Antibody recognition of a pyridoxamine 5'-phosphate oxidase family protein

The target is a pyridoxamine 5'-phosphate oxidase family protein from a Chloroflexota bacterium.

Target sequence: MTSPRAGRPHMPGYGIATGQEGILPWEWAQKRLENTRNYFVVSSRPDGRPHVMPVWALWLDGLLWFSTARTSTKARNLLANPQISVAVEHGDEAVILEGTAIVEEDHDVLEPVWAAYKAKYEWDVTGESMFFVTPRLVFAFIESSEQFAATATRWRFL

Starting antibody Fv, numbered sequentially along each chain: VH: QVQLVQSGAEVKKPGSSVKVSCKASGGTTRSPTLSWVRQAPGQGLEWMGGIVTISGKANYAQKFQGRVTITADESTSTAYMELSSLRSEDTAVYYCARRDLESSSLSFHYWGRGTLVTVSS VL: DIQMTQSPSTLSASVGDRVTITCRASEGDSNTFAWYQQKPGKAPKLLIYKASTLQSGVPSRFSGSRSGTEFTLTISSLQPDDFATYYCQQKRPGSYTFGGGTKVEIK

Backbone model:
């Protein structure tokens, strides 16, 4: 697996630290992506208006997996424009992922994903194709006057 | 661009084993699956098997079951194919191949250049 | 243990000819079907996936179609660069199978 490059978000005027000290380890973000129950998925309508909806999702193999009906607004948006943002539900330890969402249809690949999804949510999606999100950027912020500027972190993939 | 870089040519004696590597570099190195395909001189393509990286589960063509082992090391973006009990019929070019992660295609969008394995006395 | 029957095994044609290669597969599922081109000494190159979708960079003279379990690769007007061997492929749960190949020779 390619490890992402850690750095700082570009937020002029917020006092974001410029050095490496205080950068969160990638494992910090991964645990939150893994352990969060609800996620918010942001997609773009054809006219550019944003669409935000909650989903259940699974962080597995460095990808975020989710199931949704193909006729849903989010699915139609993503099939037309795969650009996506995903936020974990917690704002006090925020993790925000930007990337692309593609449908996986290979049941050989989906078998372990279906199993993990059922284990996490006690809900069986066996047989369904699923979206997976490939990360490009991940941001992390800790809500605290003392930590926010020191620990704000951005990970860049490729 | 994703590139699949394979280990170099090998000459082996009957009864021995060979282990061929395939390292992904450039672009996205992640792959949900990776397959091995061989081609004997003057012959067609034969799928040998493939591995699903999430589970580590390998599937093998019936012809090779029991003699082939496919593994992957995600930390180095490298997959391996080991073929044991080599016979002269195993002389072939061995390719690794994988899907395009940025599409829903099931097909092999990326191929290594091949590794010639020669089995002779 | 599913076989695909690819025909013909060898085909001789002139530049400009319409060339048709067929594979009869175990299933008529377009999503699982692909065509590859291979030139001597080179790795195979994907031409068509999902039975009819051209891979990026493949000339429009190549096309693919399906009727039932029979899949067809067509080269509308053969060019000198099209001298190669062509393979069909189908994915099934836990396996891939290649056809036997069609060697296209320029007359």
């Amino acid at each position: 697996m390619t490890s992402p490059r850690a750095g700082r978000p570009h937020m002029p005027g917020y006092g974001i630290a410029t050095g490496q000290e205080g950068i969160l380890p990638w494992e910090w973000a991964q645990k939150r992506l893994e352990n969060t129950r609800n996620y918010f998925v942001v997609s773009s309508r054809p006219d550019g208006r944003p669409h935000v909806m909650p989903v259940w999702a699974l962080w597995l193999d460095g990808l975020l997996w989710f199931s949704t009906a193909r006729t849903s607004t989010k699915a139609r948006n993503l099939l037309a424009n795969p650009q996506i943002s995903v936020a974990v539900e917690h704002g006090d330890e925020a993790v925000i992922l930007e990337g692309t969402a593609i449908v996986e249809e290979d049941h050989d690949v989906l078998e372990p994903v279906w199993a993990a999804y059922k284990a996490k949510y006690e809900w069986d999606v066996t047989g369904e194709s699923m979206f997976f999100v490939t990360p490009r950027l991940v941001f992390a912020f800790i809500e605290s006057s003392e930590q926010f500027a020191a620990t704000a972190t951005r990970w860049r993939f490729l | 661009q994703v590139q699949l870089v394979q280990s170099g040519a090998e000459v082996k004696k009957p009864g021995s084993s060979v282990k061929v590597s395939c390292k992904a570099s450039g672009g996205t190195t992640r792959s949900p699956t990776l397959s091995w395909v061989r081609q004997a001189p003057g012959q067609g393509l034969e799928w040998m098997g493939g591995i699903v990286t999430i589970s580590g589960k390998a599937n093998y063509a019936q012809k090779f079951q029991g003699r082939v082992t496919i593994t992957a090391d995600e930390s180095t973006s490298t997959a391996y194919m080991e073929l044991s009990s080599l016979r002269s019929e195993d002389t072939a070019v061995y390719y690794c191949a994988r899907r395009d992660l940025e599409s829903s295609s099931l097909s092999f969008h990326y191929w290594g250049r091949g590794t010639l394995v020669t089995v002779s006395s | 243990d599913i076989q695909m029957t690819q025909s013909p095994s060898t085909l001789s044609a002139s530049v400009g000819d319409r060339v048709t290669i067929t594979c009869r597969a175990s299933e008529g599922d377009s999503n699982t079907f692909a065509w590859y081109q291979q030139k001597p000494g080179k790795a195979p190159k994907l031409l068509i996936y999902k039975a009819s979708t051209l891979q990026s960079g493949v000339p429009s003279r190549f096309s693919g179609s399906r009727s039932g379990t029979e899949f067809t690769l067509t080269i509308s007007s053969l060019q000198p660069d099209d001298f190669a061997t062509y393979y069909c492929q189908q994915k099934r749960p836990g396996s891939y199978t290649f056809g036997g190949g069609t060697k296209v020779e320029i007359k």

All structures and binding outcomes here come from prediction, and none has been measured.

Round 1. Heavy-chain Arg30Tyr and Lys57Gln leave predicted binding about the same. In CDR-H1, Tyr30 keeps arginine's contact with target Leu63 but loses Met1 and Asp61, including a hydrogen bond to the latter's backbone. In CDR-H2, Gln57 gives up a salt bridge to target Glu111. A new hydrogen bond from heavy-chain Ser104 to the target's Val103 backbone may compensate. The starting design remains the running best.

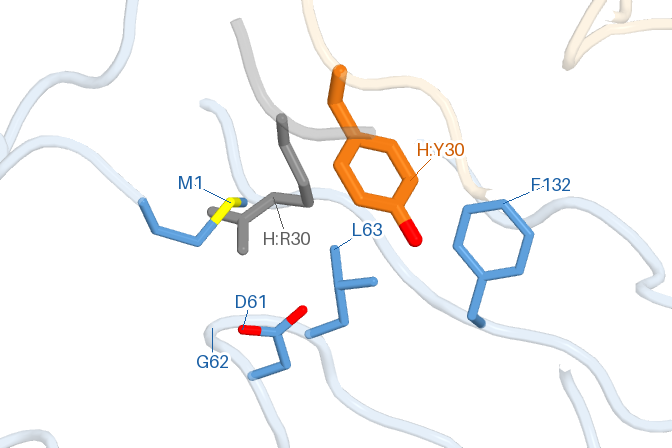
Heavy-chain Arg30Tyr, with the old side chain gray, the new one orange, and target residues including Met1, Asp61 and Leu63 blue. In every panel, a dashed line is a polar contact in that particular model; the text goes by what most predictions agree on, which may be fewer bonds.

Round 2. With heavy-chain Arg99Asn in CDR-H3, the design is expected to be a far weaker binder. Arg99 forms salt bridges with target Glu104 and Asp106, which a short, neutral asparagine cannot supply. The variant cannot be placed reliably on the target, so lost charge pairing is only an inferred cause. Arg99 stays.

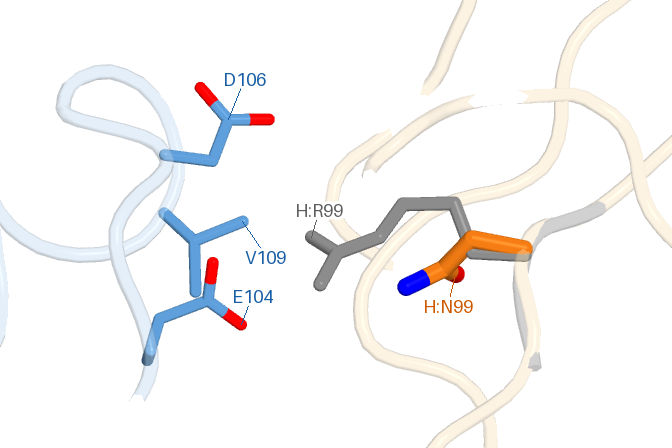
Heavy-chain Arg99Asn, laid onto the earlier pose, beside target Glu104, Asp106 and Val109.

Round 3. Heavy-chain Leu101Met has a positive predicted effect. Leucine at this CDR-H3 position rests against target Phe132, while methionine also reaches Leu63. Its longer, flexible side chain probably fits these hydrophobic strand residues better. Light-chain Lys91 also settles against target Asp106. This becomes the running best.

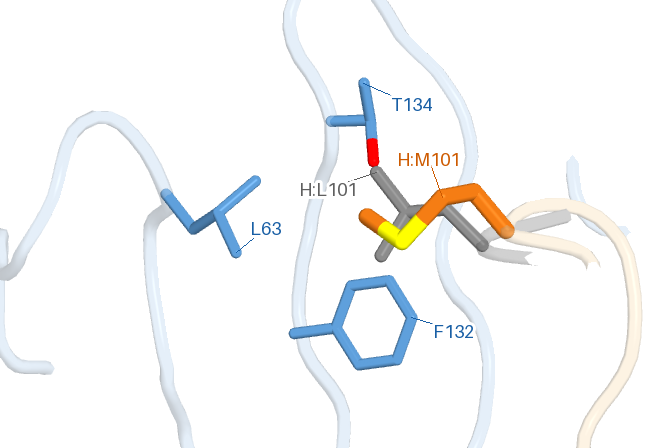
Heavy-chain Leu101Met with target Leu63, Phe132 and Thr134.

Round 4. Adding heavy-chain Pro32Leu and light-chain Thr32Tyr is expected to give a stronger binder. Where proline meets only target Val109, leucine also covers Leu63, Trp65 and Phe132, although heavy-chain Met101 lets go of Leu63. In CDR-L1, threonine has no lasting contact, whereas tyrosine lies against target Glu105 and hydrogen-bonds to it. Light-chain Lys50 gains a salt bridge to the same glutamate. Either edit could account for the gain, and both are carried forward.

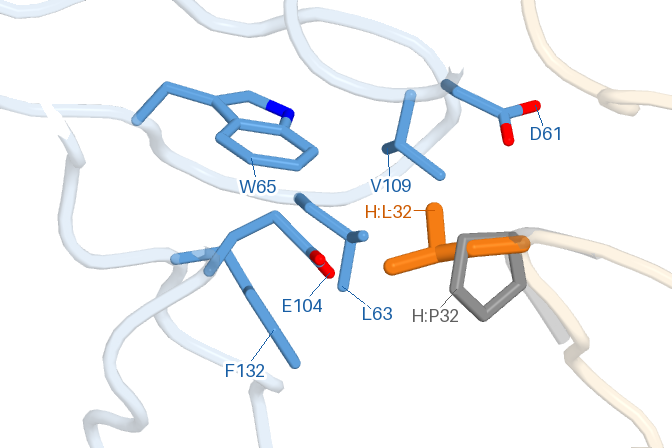
Heavy-chain Pro32Leu with target Leu63, Trp65, Val109 and Phe132.

Round 5. For heavy-chain Leu32Lys, Ser103Asp and Ser104Gly, the predicted effect is negative. Lys32 keeps leucine's neighbours and adds a salt bridge to target Glu104, while heavy-chain Ile54 loses target Trp65. The edited CDR-H3 positions only graze the target around Ile102, before and after. Burying a charge among hydrophobic residues may cost more than the bridge returns, though the serine edits could also contribute. None is kept.

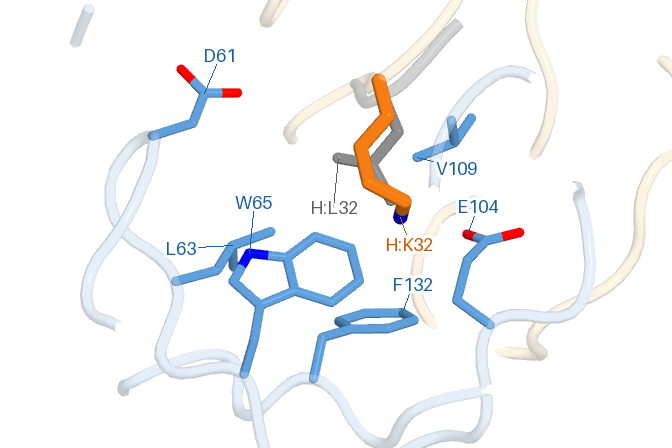
Heavy-chain Leu32Lys with target Leu63, Trp65, Glu104, Val109 and Phe132.

Round 6. Heavy-chain Ile54Leu makes no appreciable difference to predicted binding. Both isomers at this CDR-H2 position contact target Leu60, Asp61 and Pro112. Only isoleucine reaches Trp65, which suggests that this contact is dispensable. The running best stands.

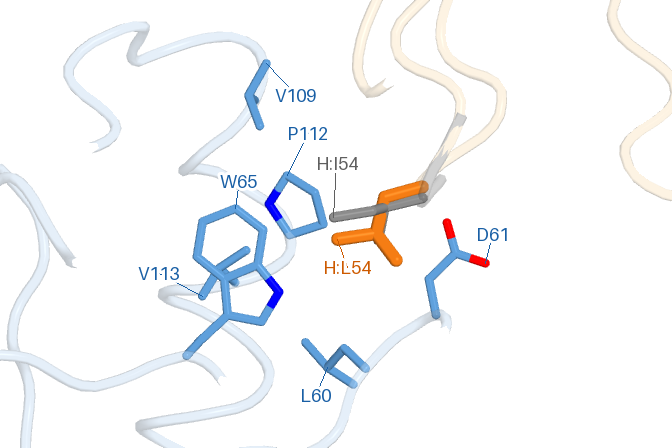
Heavy-chain Ile54Leu with target Leu60, Asp61, Trp65 and Pro112.

Round 7. The predicted effect of heavy-chain Leu106Arg, in CDR-H3, is neutral. Arginine keeps leucine's contact with target Asp106 and adds a hydrogen bond to the Glu105 backbone. However, that glutamate loses its salt bridge with light-chain Lys50 and its close fit with light-chain Tyr32, plausibly cancelling the gain. The edit is dropped.

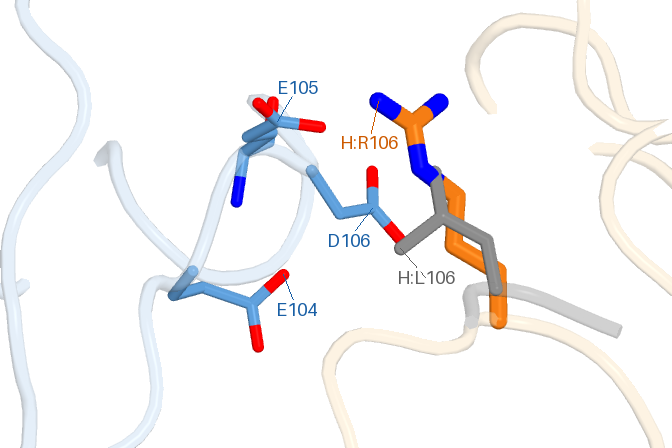
Heavy-chain Leu106Arg with target Glu104, Glu105 and Asp106.

Round 8. With heavy-chain Leu106Tyr, the design is expected to bind about as well as the running best. Tyrosine retains target Asp106 and both touches and hydrogen-bonds to Glu105. Meanwhile light-chain Tyr32 no longer lies against that glutamate, and heavy-chain Val52 loses target Val109. Contacts appear simply to be traded, and Leu106 stays.

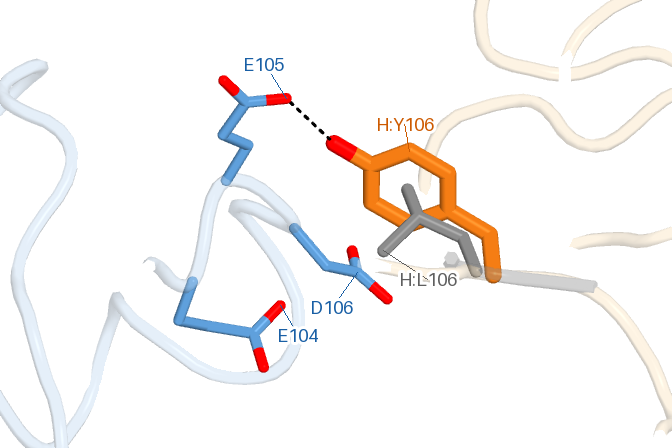
Heavy-chain Leu106Tyr with target Glu104, Glu105 and Asp106.

Round 9. Heavy-chain Thr28Asn and Ile54Leu, together with light-chain Thr53Asn, leave the prediction essentially level. Position 28 exchanges a faint contact with target Leu158 for one with Thr134, and light-chain position 53 stays unengaged. Leu54 again lacks target Trp65, and heavy-chain Leu32 loses target Leu63. The running best is unchanged.

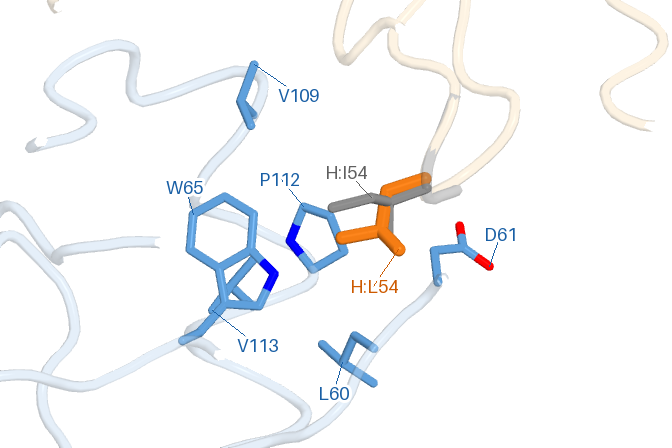
Heavy-chain Ile54Leu beside target Leu60, Asp61, Trp65 and Pro112.

Round 10. Combining heavy-chain Leu34Val and Ile54Leu with light-chain Phe33Leu is expected to produce a stronger binder. The contacts do not explain why: Leu54 loses target Trp65, heavy-chain Leu32 loses target Leu63, and the other edited positions have no stable target contact before or after. Since Ile54Leu alone is neutral, the gain probably involves one or both of the others, perhaps through the seating of CDR-H1 or CDR-L1. All three edits enter the running best.

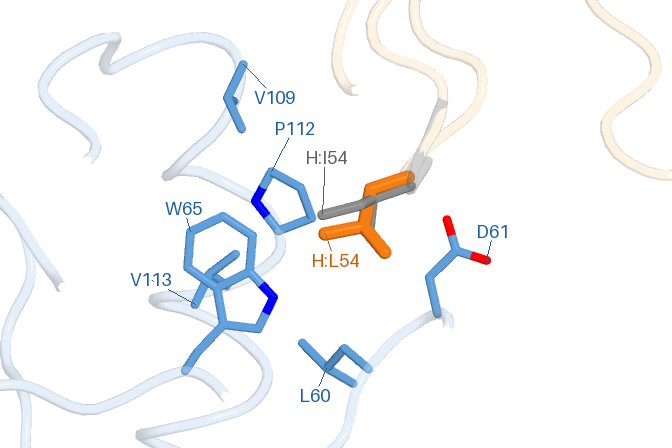
Heavy-chain Ile54Leu among target Leu60, Asp61, Trp65 and Pro112.

Round 11. Heavy-chain Glu102Arg has a neutral predicted effect. Either side chain only brushes target Ile102, which may be why reversing the charge matters so little. A backbone hydrogen bond appears between heavy-chain Glu74 and target Met1, without evident benefit. Glu102 is retained.

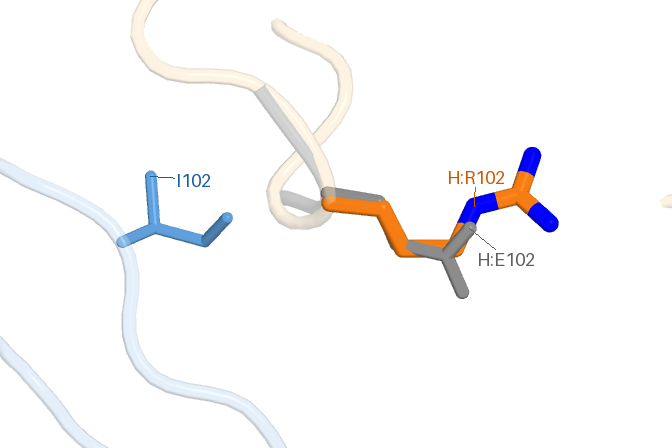
Heavy-chain Glu102Arg with target Ile102.

Round 12. Heavy-chain Arg30Lys and Thr33Pro are expected to make a much weaker binder. Arg30 touches target Met1, Gly62 and Leu63 and hydrogen-bonds to the backbone of Asp61 and Gly62, while lysine engages only Asp61. Pro33 meets target Val109 more fully than threonine does, but heavy-chain Leu32 loses target Trp65 and Phe132. CDR-H1 may be displaced by either edit or both, and neither is kept.

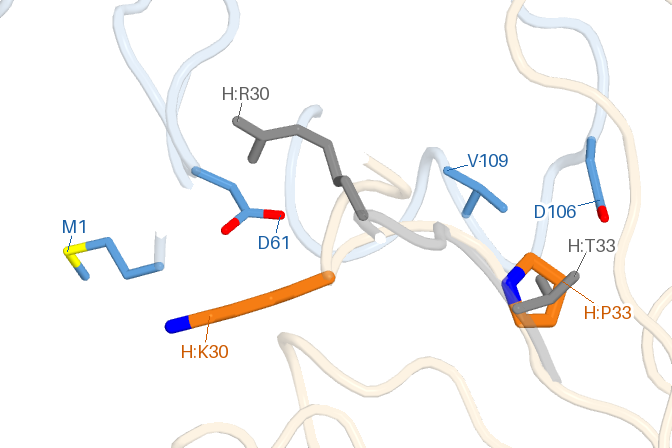
Heavy-chain Arg30Lys and Thr33Pro, with the old binder laid onto the new pose, near target Met1, Asp61, Asp106 and Val109.

Round 13. For heavy-chain Thr28Trp with Leu54Tyr, the predicted effect is strongly negative. Tryptophan replaces a glancing contact at target Leu158 with firmer ones at Thr134 and Phe157. Tyrosine keeps leucine's partners, adds target Val109 and Val113, and hydrogen-bonds to the Val109 backbone. Heavy-chain Arg30 loses its hydrogen bond to target Gly62, but the contacts hardly explain so large a fall. The bulky rings may strain the fit, and both edits are discarded.

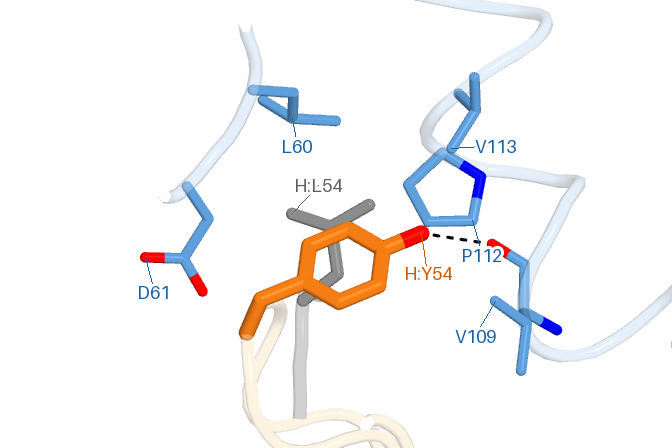
Heavy-chain Leu54Tyr with target Leu60, Asp61, Val109, Pro112 and Val113.

Round 14. The variant with heavy-chain Met101His and Glu102Leu is expected to be a far weaker binder. In the running best, Met101 contacts target Leu63 and Phe132, whereas histidine merely skims Phe132 and Thr134. Leu102 gains target Thr134, but heavy-chain Arg30 and Leu32 lose target Gly62 and Trp65, respectively. A rigid, polar ring probably suits this hydrophobic patch poorly, although its effect is not isolated. The running best stands.

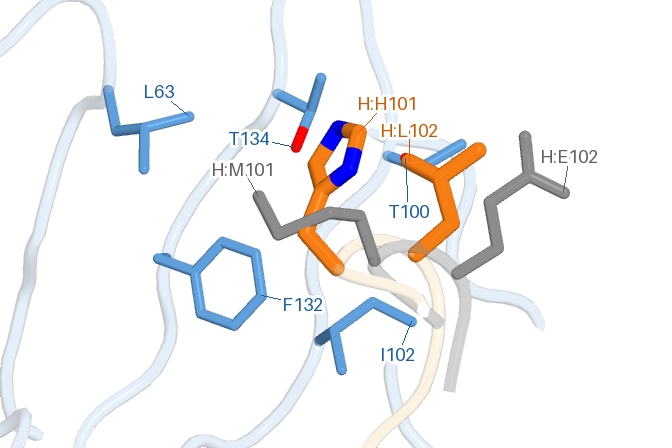
Heavy-chain Met101His and Glu102Leu with target Leu63, Ile102, Phe132 and Thr134.

Round 15. Heavy-chain Thr29Phe and Leu32Val, with light-chain Lys50His, have a negative predicted effect. The shorter Val32 keeps target Val109 but misses Trp65 and Phe132. His50 reduces the salt bridge with target Glu105 to a slight touch, and Phe29 loses threonine's marginal contact with target Met1. Heavy-chain Arg30 also loses its hydrogen bond to target Asp61. Any of these losses may contribute, and no edit is retained.

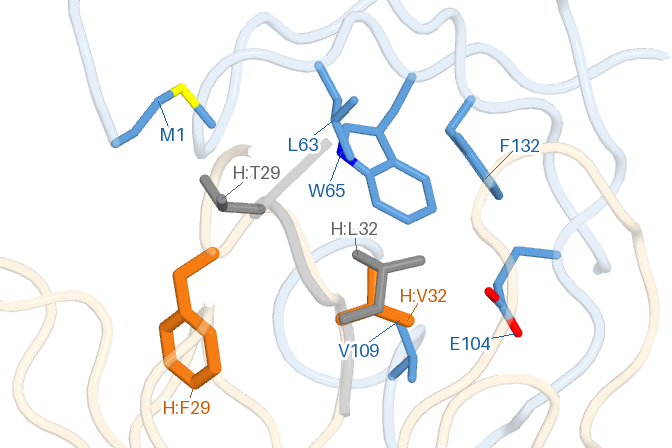
Heavy-chain Leu32Val and Thr29Phe with target Met1, Trp65, Val109 and Phe132.

Round 16. After heavy-chain Leu54Ile and Glu102Asp, predicted binding is much the same. Isoleucine regains target Trp65, aspartate remains at the fringe near target Ile102, and heavy-chain Arg30 loses its hydrogen bond to target Gly62. These shifts seem minor or offsetting, and the edits are not adopted.

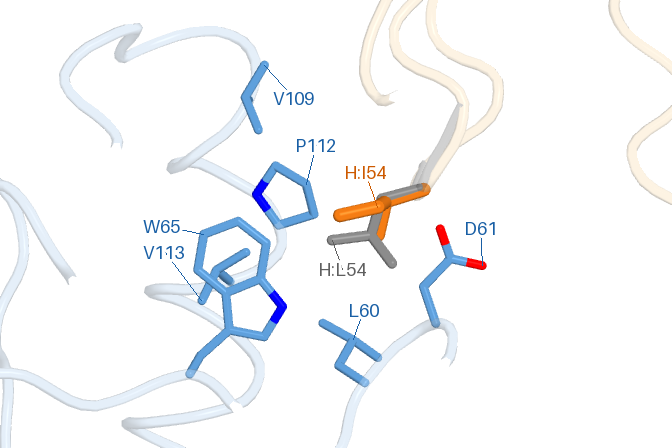
Heavy-chain Leu54Ile with target Leu60, Asp61, Trp65 and Pro112.

The overall best is the design from round 10, which is expected to be a far stronger binder than the start and has a confidently predicted interface. It carries heavy-chain Pro32Leu, Leu34Val, Ile54Leu and Leu101Met, and light-chain Thr32Tyr and Phe33Leu.

Final sequence: VH: QVQLVQSGAEVKKPGSSVKVSCKASGGTTRSLTVSWVRQAPGQGLEWMGGIVTLSGKANYAQKFQGRVTITADESTSTAYMELSSLRSEDTAVYYCARRDMESSSLSFHYWGRGTLVTVSS VL: DIQMTQSPSTLSASVGDRVTITCRASEGDSNYLAWYQQKPGKAPKLLIYKASTLQSGVPSRFSGSRSGTEFTLTISSLQPDDFATYYCQQKRPGSYTFGGGTKVEIK

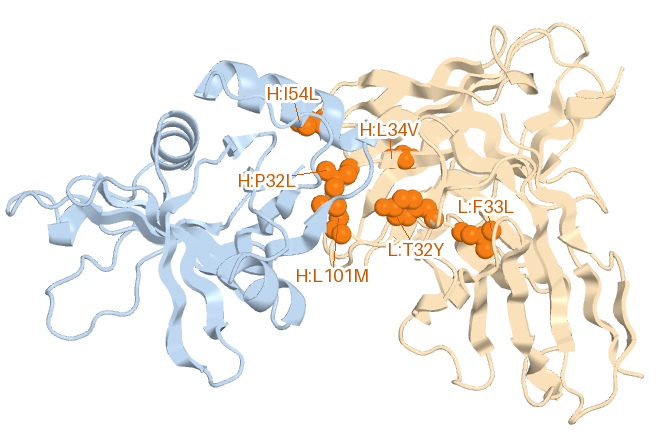
The final complex, with the target pale blue, the binder pale orange, and side chains that differ from the start as orange spheres.

The predictions favor a binder that serves two kinds of surface. The target's acidic stretch from Glu104 to Asp108 pairs with positive charges and hydrogen-bond donors: heavy-chain Arg99, which has the most direct support, and light-chain Lys50, Lys91 and Tyr32. The hydrophobic surface of target Leu60, Leu63, Trp65, Val109, Pro112 and Phe132 takes medium-sized nonpolar side chains, with leucine at heavy-chain 32, methionine at 101, and leucine or isoleucine at 54. Heavy-chain Arg30 holds the target's backbone at Asp61 and Gly62, while heavy-chain 102 and 106 tolerate varied side chains.

The predictions argue against removing the charge at heavy-chain 99. With less certainty, because the edits come in combinations, they also disfavor lysine or valine at heavy-chain 32, histidine at 101, Lys30 with Pro33, and large aromatics at 28 and 54 together. They favor preserving the hydrophobic fit and charge pairing over simply adding contacts.